Engineer: The target is an AraC family transcriptional regulator from Glaesserella parasuis, possibly just one domain of it.

Target sequence: MHTLIQEMLGFLQKDEALELPEVGLTLYRCDTPIPQVSYLQEPAVCFILRGQKTVYWGENCLSYGDGQYMCYSVELPITSEVLGASENYPYVGIQMKLNAPPFYCN

Starting nanobody, numbered sequentially rather than by an antibody scheme: QVQLQESGGGLVQPGGSLRLSCAASGSSISNANMGWYRQAPGKQREPVAISTSGGNENYAEPVKGRFTISRDNAQNKVYLQMNSLKPEDTAVYYCWLWTQRKRASSWGQGTQVTVSS

In silico complex, binder last:
Amino acid sequence: MHTLIQEMLGFLQKDEALELPEVGLTLYRCDTPIPQVSYLQEPAVCFILRGQKTVYWGENCLSYGDGQYMCYSVELPITSEVLGASENYPYVGIQMKLNAPPFYCN
Amino acid sequence: QVQLQESGGGLVQPGGSLRLSCAASGSSISNANMGWYRQAPGKQREPVAISTSGGNENYAEPVKGRFTISRDNAQNKVYLQMNSLKPEDTAVYYCWLWTQRKRASSWGQGTQVTVSS
Repeated sequence: MHTLIQEMLGFLQKDEALELPEVGLTLYRCDTPIPQVSYLQEPAVCFILRGQKTVYWGENCLSYGDGQYMCYSVELPITSEVLGASENYPYVGIQMKLNAPPFYCN
Repeated sequence: QVQLQESGGGLVQPGGSLRLSCAASGSSISNANMGWYRQAPGKQREPVAISTSGGNENYAEPVKGRFTISRDNAQNKVYLQMNSLKPEDTAVYYCWLWTQRKRASSWGQGTQVTVSS
């Protein structure tokens, strides 16, 4: 895991979000704190390789980080924040978009 | 591709005022989170004042009551009115933008503010 983090930090510019649409991935590097921002989260798995994110939806709140992931099985309005990011300890994350399921699959 | 250009920095005495301006081009700011960060020598870049896309304003504690953020969506600009300036406000001030589409920070080039006798 440390090797992947090092490769991503060498590959990504500071504060970059890099879309890789042919493989359904977006790579994130964050070197500055991001206060609460709201957006519509598409169905995806969001992995945090380094750092911590706090997510709010409805009355719920969850923090997750280093080596953890969150799975969004539906489109969901969320608020998130990344308060611990710094130049000395950048946040590194990967979002993997979920493919649409078959129409009928029992 | 949004571009952000700051202006209005300079040298001012303690207790003085400055007004920073940020012009955005390449995208409308109407649905963007916008704001100002600052970076003093040897320190990390930190948020100062944020105007959210939902119309809320947030300020860092050291600047509350002294700084005011505002927008002009028609001219695609955001402003920072800085009053009662102190030497500890000396920093490079950066315009900041964050949108749902990009989900990443966009930065201007910075404008120097120096508060010194």

Analyst: Every structure and outcome here is a computed prediction, and no binding has been measured.

Engineer: Do A104M and S105M, in the binder's CDR3, tend to improve or spoil predicted binding?

Analyst: They spoil it badly. Binder A104 touches target A17; the longer methionine also reaches D15 and E16, while M105 settles against target P35. However, binder R45 leaves target T32, binder I50 leaves P35, and binder W107 loses its hydrogen bond to D15. The added bulk may disturb more than it contributes, despite new hydrogen bonds to the target's S38 backbone. The starting design remains the reference.

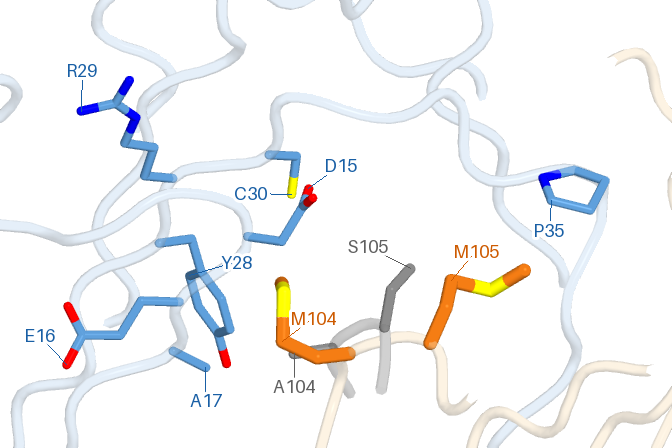
A104M and S105M near target D15, E16, A17 and P35, with old side chains gray, new ones orange and target residues blue. In every panel, a dashed line is a polar contact in that particular model; the description keeps to bonds found in a majority of the models.

Engineer: Is the R103V and A104V design predicted to bind more or less avidly than the reference?

Analyst: Less avidly. V104 broadens its contact to target D15, E16, A17 and C30. But binder R103 lies against target Y28 and Y39 and hydrogen bonds to Q41 and Q95, whereas valine, with no polar tip, keeps only Y28. Binder Q100 also lets go of target L40. Those losses plausibly outweigh the extra packing.

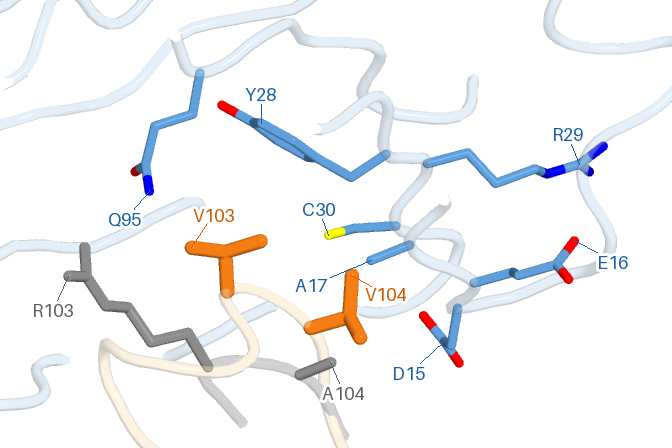
R103V and A104V with target D15, E16, A17, Y28, C30 and Q95.

Engineer: Do I50V in CDR2 and S105D make the modelled binder stickier?

Analyst: No, far less sticky. V50 still rests on target P35, but D105 loses serine's light touch on target D15, T32 and I34. The pose shifts, pulling binder W98 and R103 off target Y39 and bringing binder R101 near the similarly charged target K97. Repulsion between the new aspartate and D15 could contribute.

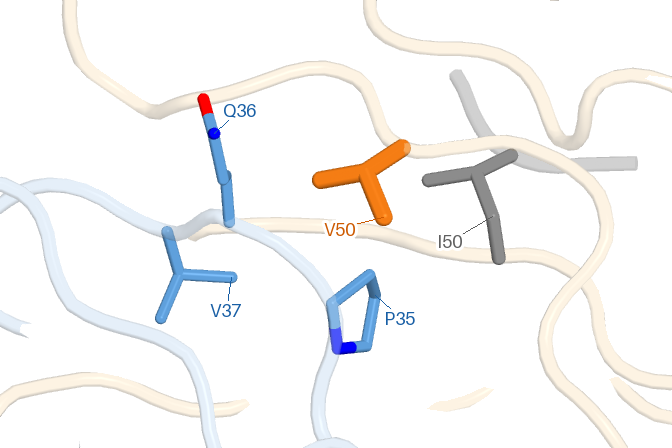
I50V beside target P35, Q36 and V37.

Engineer: Suppose I order N33K, I50Y, R103Y and S105T together. Should I expect better or worse binding?

Analyst: Much worse, with no reliable placement on the target. In the reference, binder N33 in CDR1 sits on target V37, and I50 on P35. Larger residues might crowd that stretch, but the new contacts are unknown.

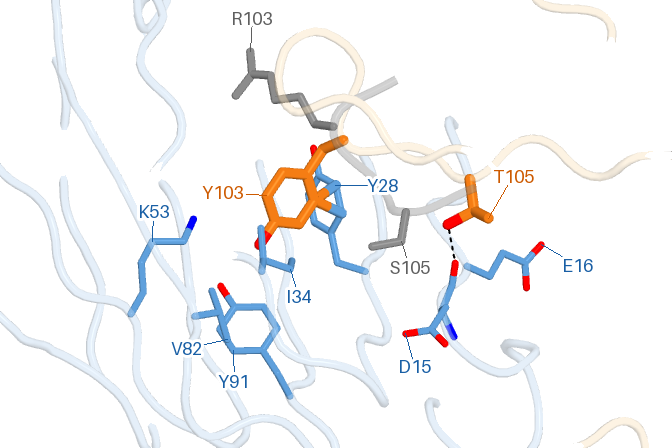
R103Y and S105T near target D15, Y28, I34 and K53.

Engineer: What about W96K, W98Y, A104P and S105W, all in CDR3? Do they improve or spoil binding in the model?

Analyst: They spoil it severely, and the pose becomes uncertain. Binder W98 normally spreads across target I34, V37 and Y39, with W96 grazing the same patch. A smaller ring and a charged lysine may suit that greasy surface poorly, though the other mutations could equally be responsible.

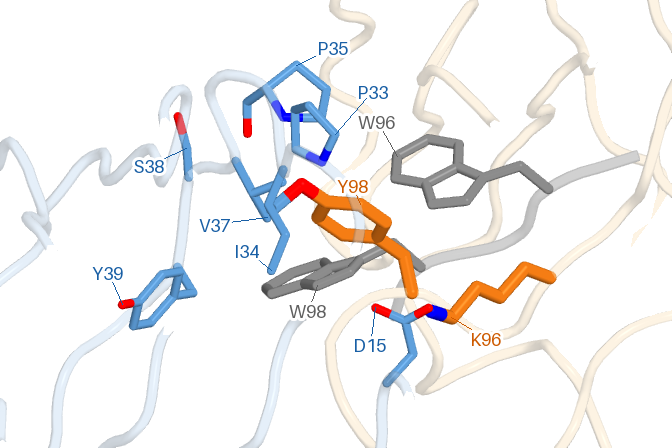
W98Y and W96K near target I34, P35, V37 and Y39.

Engineer: With Q100N and S105T, is computed binding more or less avid?

Analyst: Less avid. Binder Q100 touches target Y39 and L40 and hydrogen bonds to the L40 backbone. Asparagine carries the same amide on a shorter arm and retains only Y39, while T105 remains marginal, like the serine. Losing L40 with nothing in exchange is the likeliest cost.

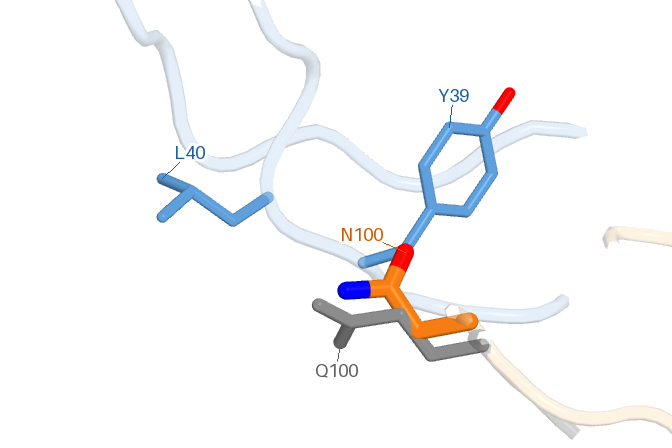
Q100N beside target Y39 and L40.

Engineer: Are R103K and A104E expected to make it stickier?

Analyst: No, much less sticky. Lysine preserves arginine's contacts with target Y28, Y39, Q41 and Q95, and E104 still touches A17. Yet the pose moves, separating binder R45 from target T32 and binder W107 from D15. I suspect the glutamate, which adds negative charge near the target's acidic D15 and E16, but it isn't tested alone.

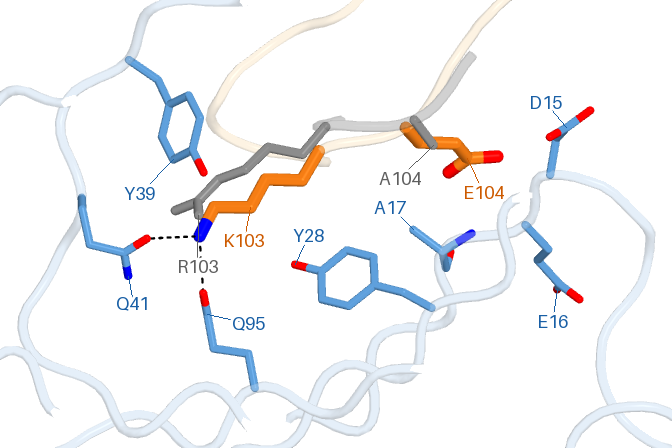
R103K and A104E with target D15, E16, A17, Y28, Y39 and Q95.

Engineer: Would a design with N33Q, R103N, A104L and S105R be predicted to bind better or worse?

Analyst: Far worse, and the model cannot settle on a pose. Asparagine may be too short to reach target Q41 and Q95 as binder R103 does, while the small residues at 104 and 105 both grow. No single cause can be picked out.

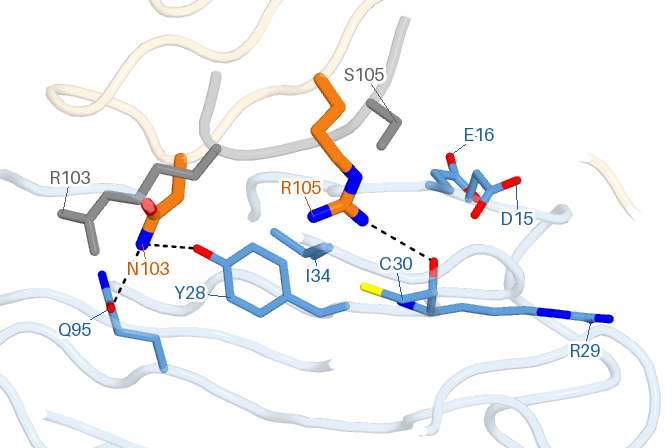
R103N and S105R near target D15, E16, Y28, I34 and Q95.

Engineer: Does combining I50V, R103L, A104S and S105L help or harm predicted binding?

Analyst: It harms it greatly, leaving no dependable complex to inspect. Leucine cannot make binder R103's side-chain hydrogen bonds to target Q41 and Q95, which may matter, though the other mutations cloud that reading.

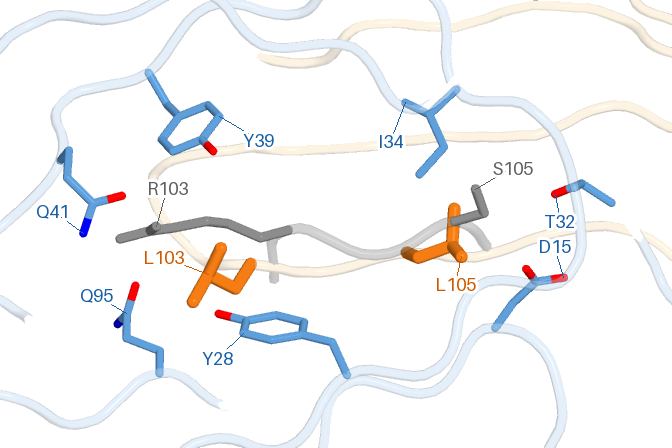
R103L and S105L laid onto the reference pose, near target Y28, I34, Q41 and Q95.

Engineer: How avidly should I50D, Q100W, K102N and S105G bind, relative to the reference?

Analyst: Far less avidly, by prediction, with the binder's position unresolved. Aspartate puts a charge where binder I50 covers the nonpolar ring of target P35, and tryptophan adds bulk where Q100 meets L40. Either could be costly. Binder K102 only brushes target A17, so it has little direct contact to lose.

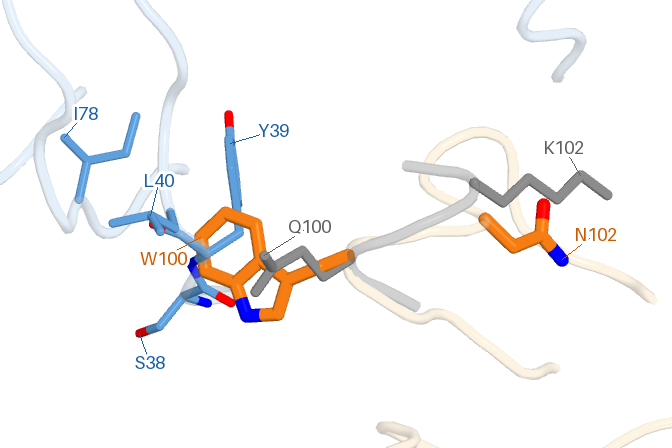
Q100W and K102N laid onto the reference pose, near target S38, Y39 and L40.

Engineer: Is the binder stickier in the model with Q100G and A104E?

Analyst: No, far less sticky, and it has no convincing pose. Glycine removes the side chain that meets target Y39 and L40 and may loosen the loop. Glutamate again brings an acid toward target D15 and E16.

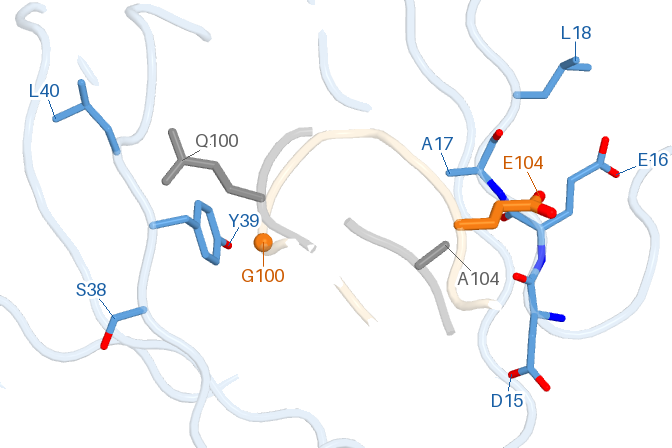
Q100G and A104E laid onto the reference pose, near target D15, E16, Y39 and L40.

Engineer: If I choose W96F with R103A, does expected binding get better or worse?

Analyst: Much worse; the model fails to place it reliably. Binder W96 only skims target I34 and V37, so the more obvious loss is R103's reach to Y28, Y39, Q41 and Q95, which a methyl group cannot match. W96 might also support the loop's shape.

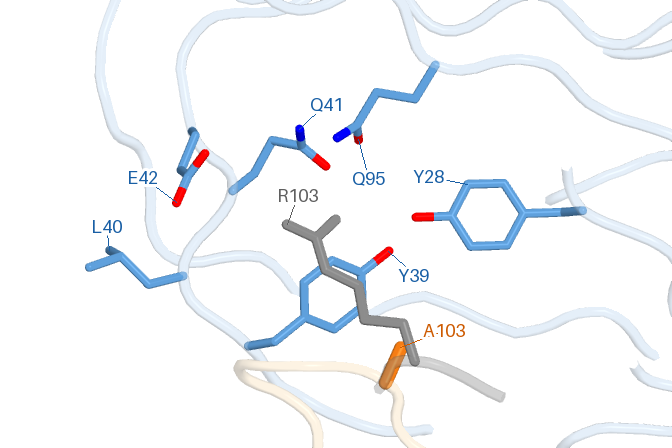
R103A laid onto the reference pose, near target Y28, Y39, Q41 and Q95.

Engineer: Do Q100G and R103Q tend to improve or spoil the predicted interaction?

Analyst: They spoil it badly, with no trustworthy pose. Both of the original binder side chains lie against target Y39. Glutamine can still form hydrogen bonds, but glycine offers no side chain and more flexibility, so the loop may be poorly held.

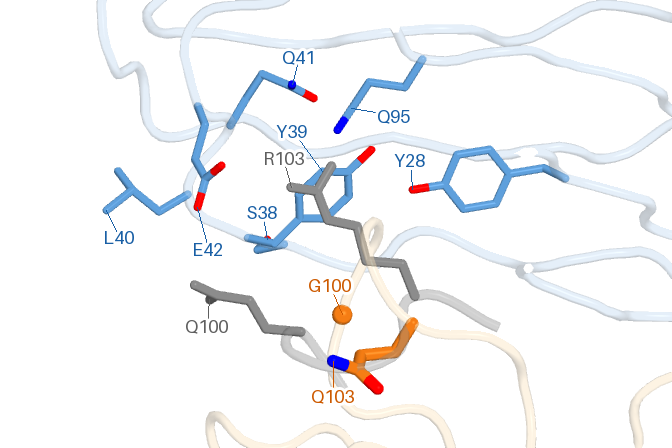
R103Q and Q100G laid onto the reference pose, near target Y28, Y39, L40 and Q95.

Engineer: And Q100M with R103F: more or less avid in the prediction?

Analyst: Far less avid, and how it would sit is unclear. Hydrophobic residues might seem suited to target Y28 and Y39, but these side chains give up the polar groups that bond to target L40, Q41 and Q95. Greasiness alone appears insufficient here.

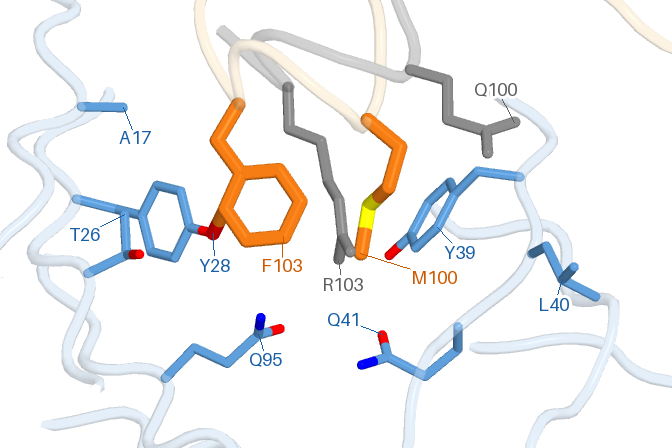
R103F and Q100M near target Y28, Y39, L40, Q41 and Q95.

Engineer: Do N33M, W98V, Q100N and R103W give a stickier modelled binder?

Analyst: No, a far less sticky one, without a credible pose. Valine probably cannot span target I34, V37 and Y39 as binder W98 does. The other mutations also alter residues touching V37 or Y39, so the blame can't be divided.

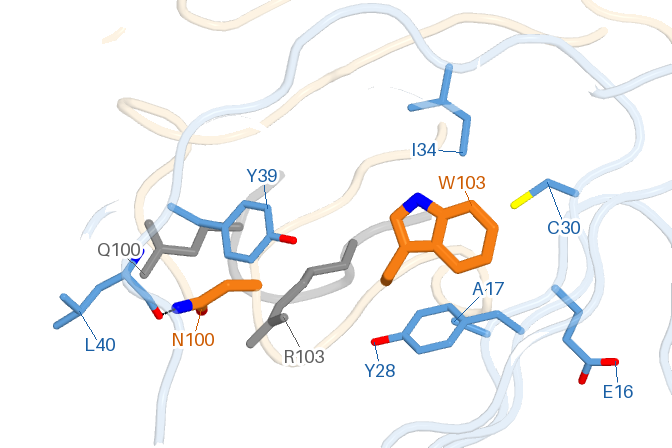
R103W and Q100N near target Y28, I34, Y39 and L40.

Engineer: I'm considering S53P in CDR2 with A104V. Is that predicted to bind better or worse?

Analyst: Better, and this design becomes the reference. Binder V104 extends alanine's contact with target A17 to D15, E16 and Y28. Binder S53 has no stable contact, and proline only grazes target S38, but binder T52 now rests on S38 and N33 hydrogen bonds to its backbone. Binder R45 loses target T32.

A compact, branched side chain seems to fill the space at 104, while proline may steady CDR2. Neither is tested alone, but A104V's earlier setback came with R103V, which suggests that partner was the liability.

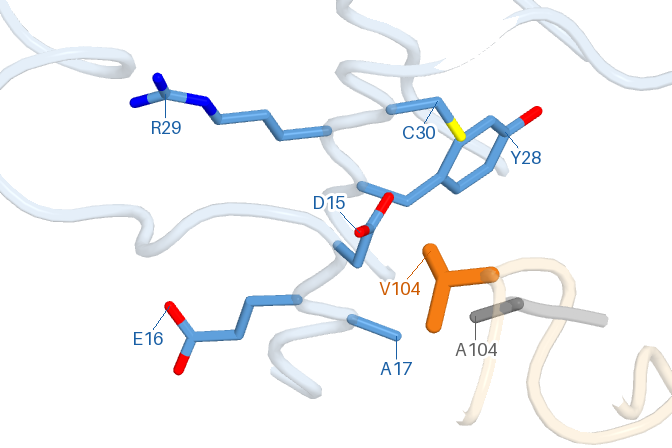
A104V against target D15, E16, A17, Y28 and C30.

Engineer: On that reference, do N33K, Q100Y, R103I and S105H improve or spoil computed binding?

Analyst: They spoil it heavily, and no firm pose emerges. Lysine replaces binder N33, with its bond to the target's S38 backbone. Isoleucine cannot reproduce the hydrogen bonds R103 now makes to target Y39, Q41 and Q95, although it does remove a positive charge near target K53. Which mutation matters most is unclear.

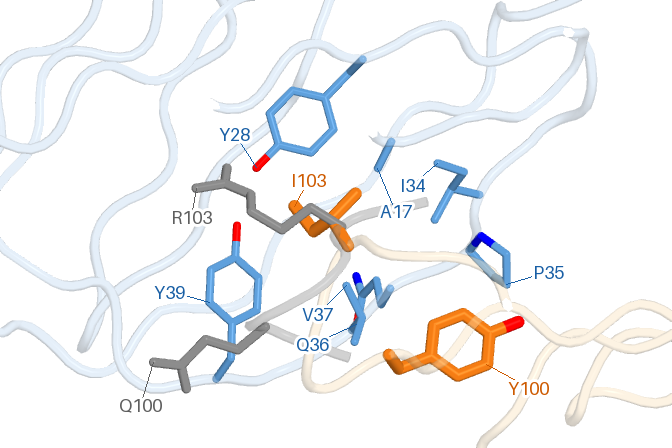
R103I and Q100Y near target Y28, I34, V37 and Y39.

Engineer: Is the design with T52N, Q100P, K102R and R103Q expected to bind more or less avidly than the reference?

Analyst: More avidly, so these mutations are kept. Binder N52 stays against target S38 and adds a hydrogen bond to the Q36 backbone. P100 gives up target L40 but keeps Y39, and its own backbone bonds to Q95. R102 packs against target A17, which lysine only brushed.

Binder Q103 trades target Y39 and Q41 for packing on Y28 and Q95, with hydrogen bonds to K53 and Q95. A neutral amide can accept a bond from K53, where arginine brought a like charge. Binder R101 also gains a salt bridge with target E19, though binder P47 leaves target P35.

R103Q fared badly alongside Q100G, so a rigid proline may hold the loop as glycine cannot, but the credit belongs to the whole set.

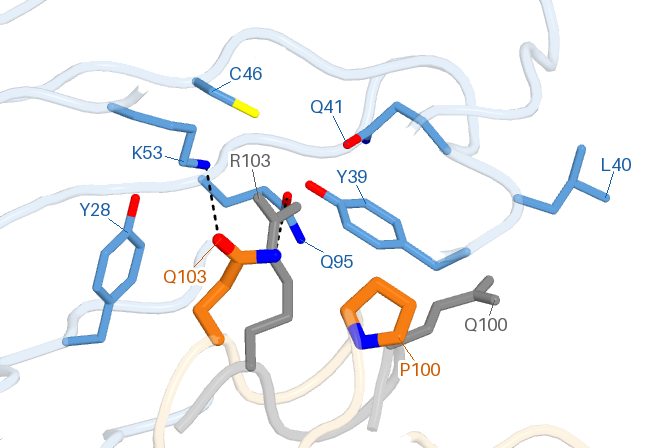
R103Q and Q100P with target Y28, Y39, L40, K53 and Q95.

Engineer: Which design is best overall?

Analyst: That last one, carrying T52N, S53P, Q100P, K102R, R103Q and A104V. It is predicted to bind far better than the start, with a confidently modelled interface.

Final sequence: QVQLQESGGGLVQPGGSLRLSCAASGSSISNANMGWYRQAPGKQREPVAISNPGGNENYAEPVKGRFTISRDNAQNKVYLQMNSLKPEDTAVYYCWLWTPRRQVSSWGQGTQVTVSS

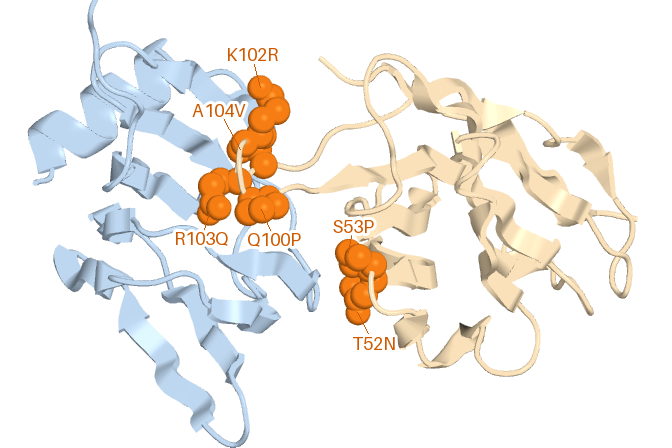
The final complex, with the target pale blue, the binder pale orange and the side chains that differ from the start as orange spheres.

Engineer: So what does this target want from a binder?

Analyst: The predictions favor hydrophobic cover for target I34, P35, V37 and Y39, supplied by binder I50, W96, W98 and P100. Alongside it, binder Y37, N52 and N33 hydrogen bond to the target backbone at P33, Q36 and S38, and framework W107 holds target D15 and T32.

In CDR3, they favor a rigid residue at 100 together with a neutral polar one at 103, facing target K53 and Q95. Compact valine suits 104, against target D15 to A17, Y28 and C30, while arginines at 101 and 102 meet target E19 and A17.

They disfavor designs with acids at binder 104 or 105, glycine at 100, hydrophobic residues at 103, or replacements for N33, I50, W96, W98 or S105. Every mutation comes in combination, so these preferences are inferences about individual positions.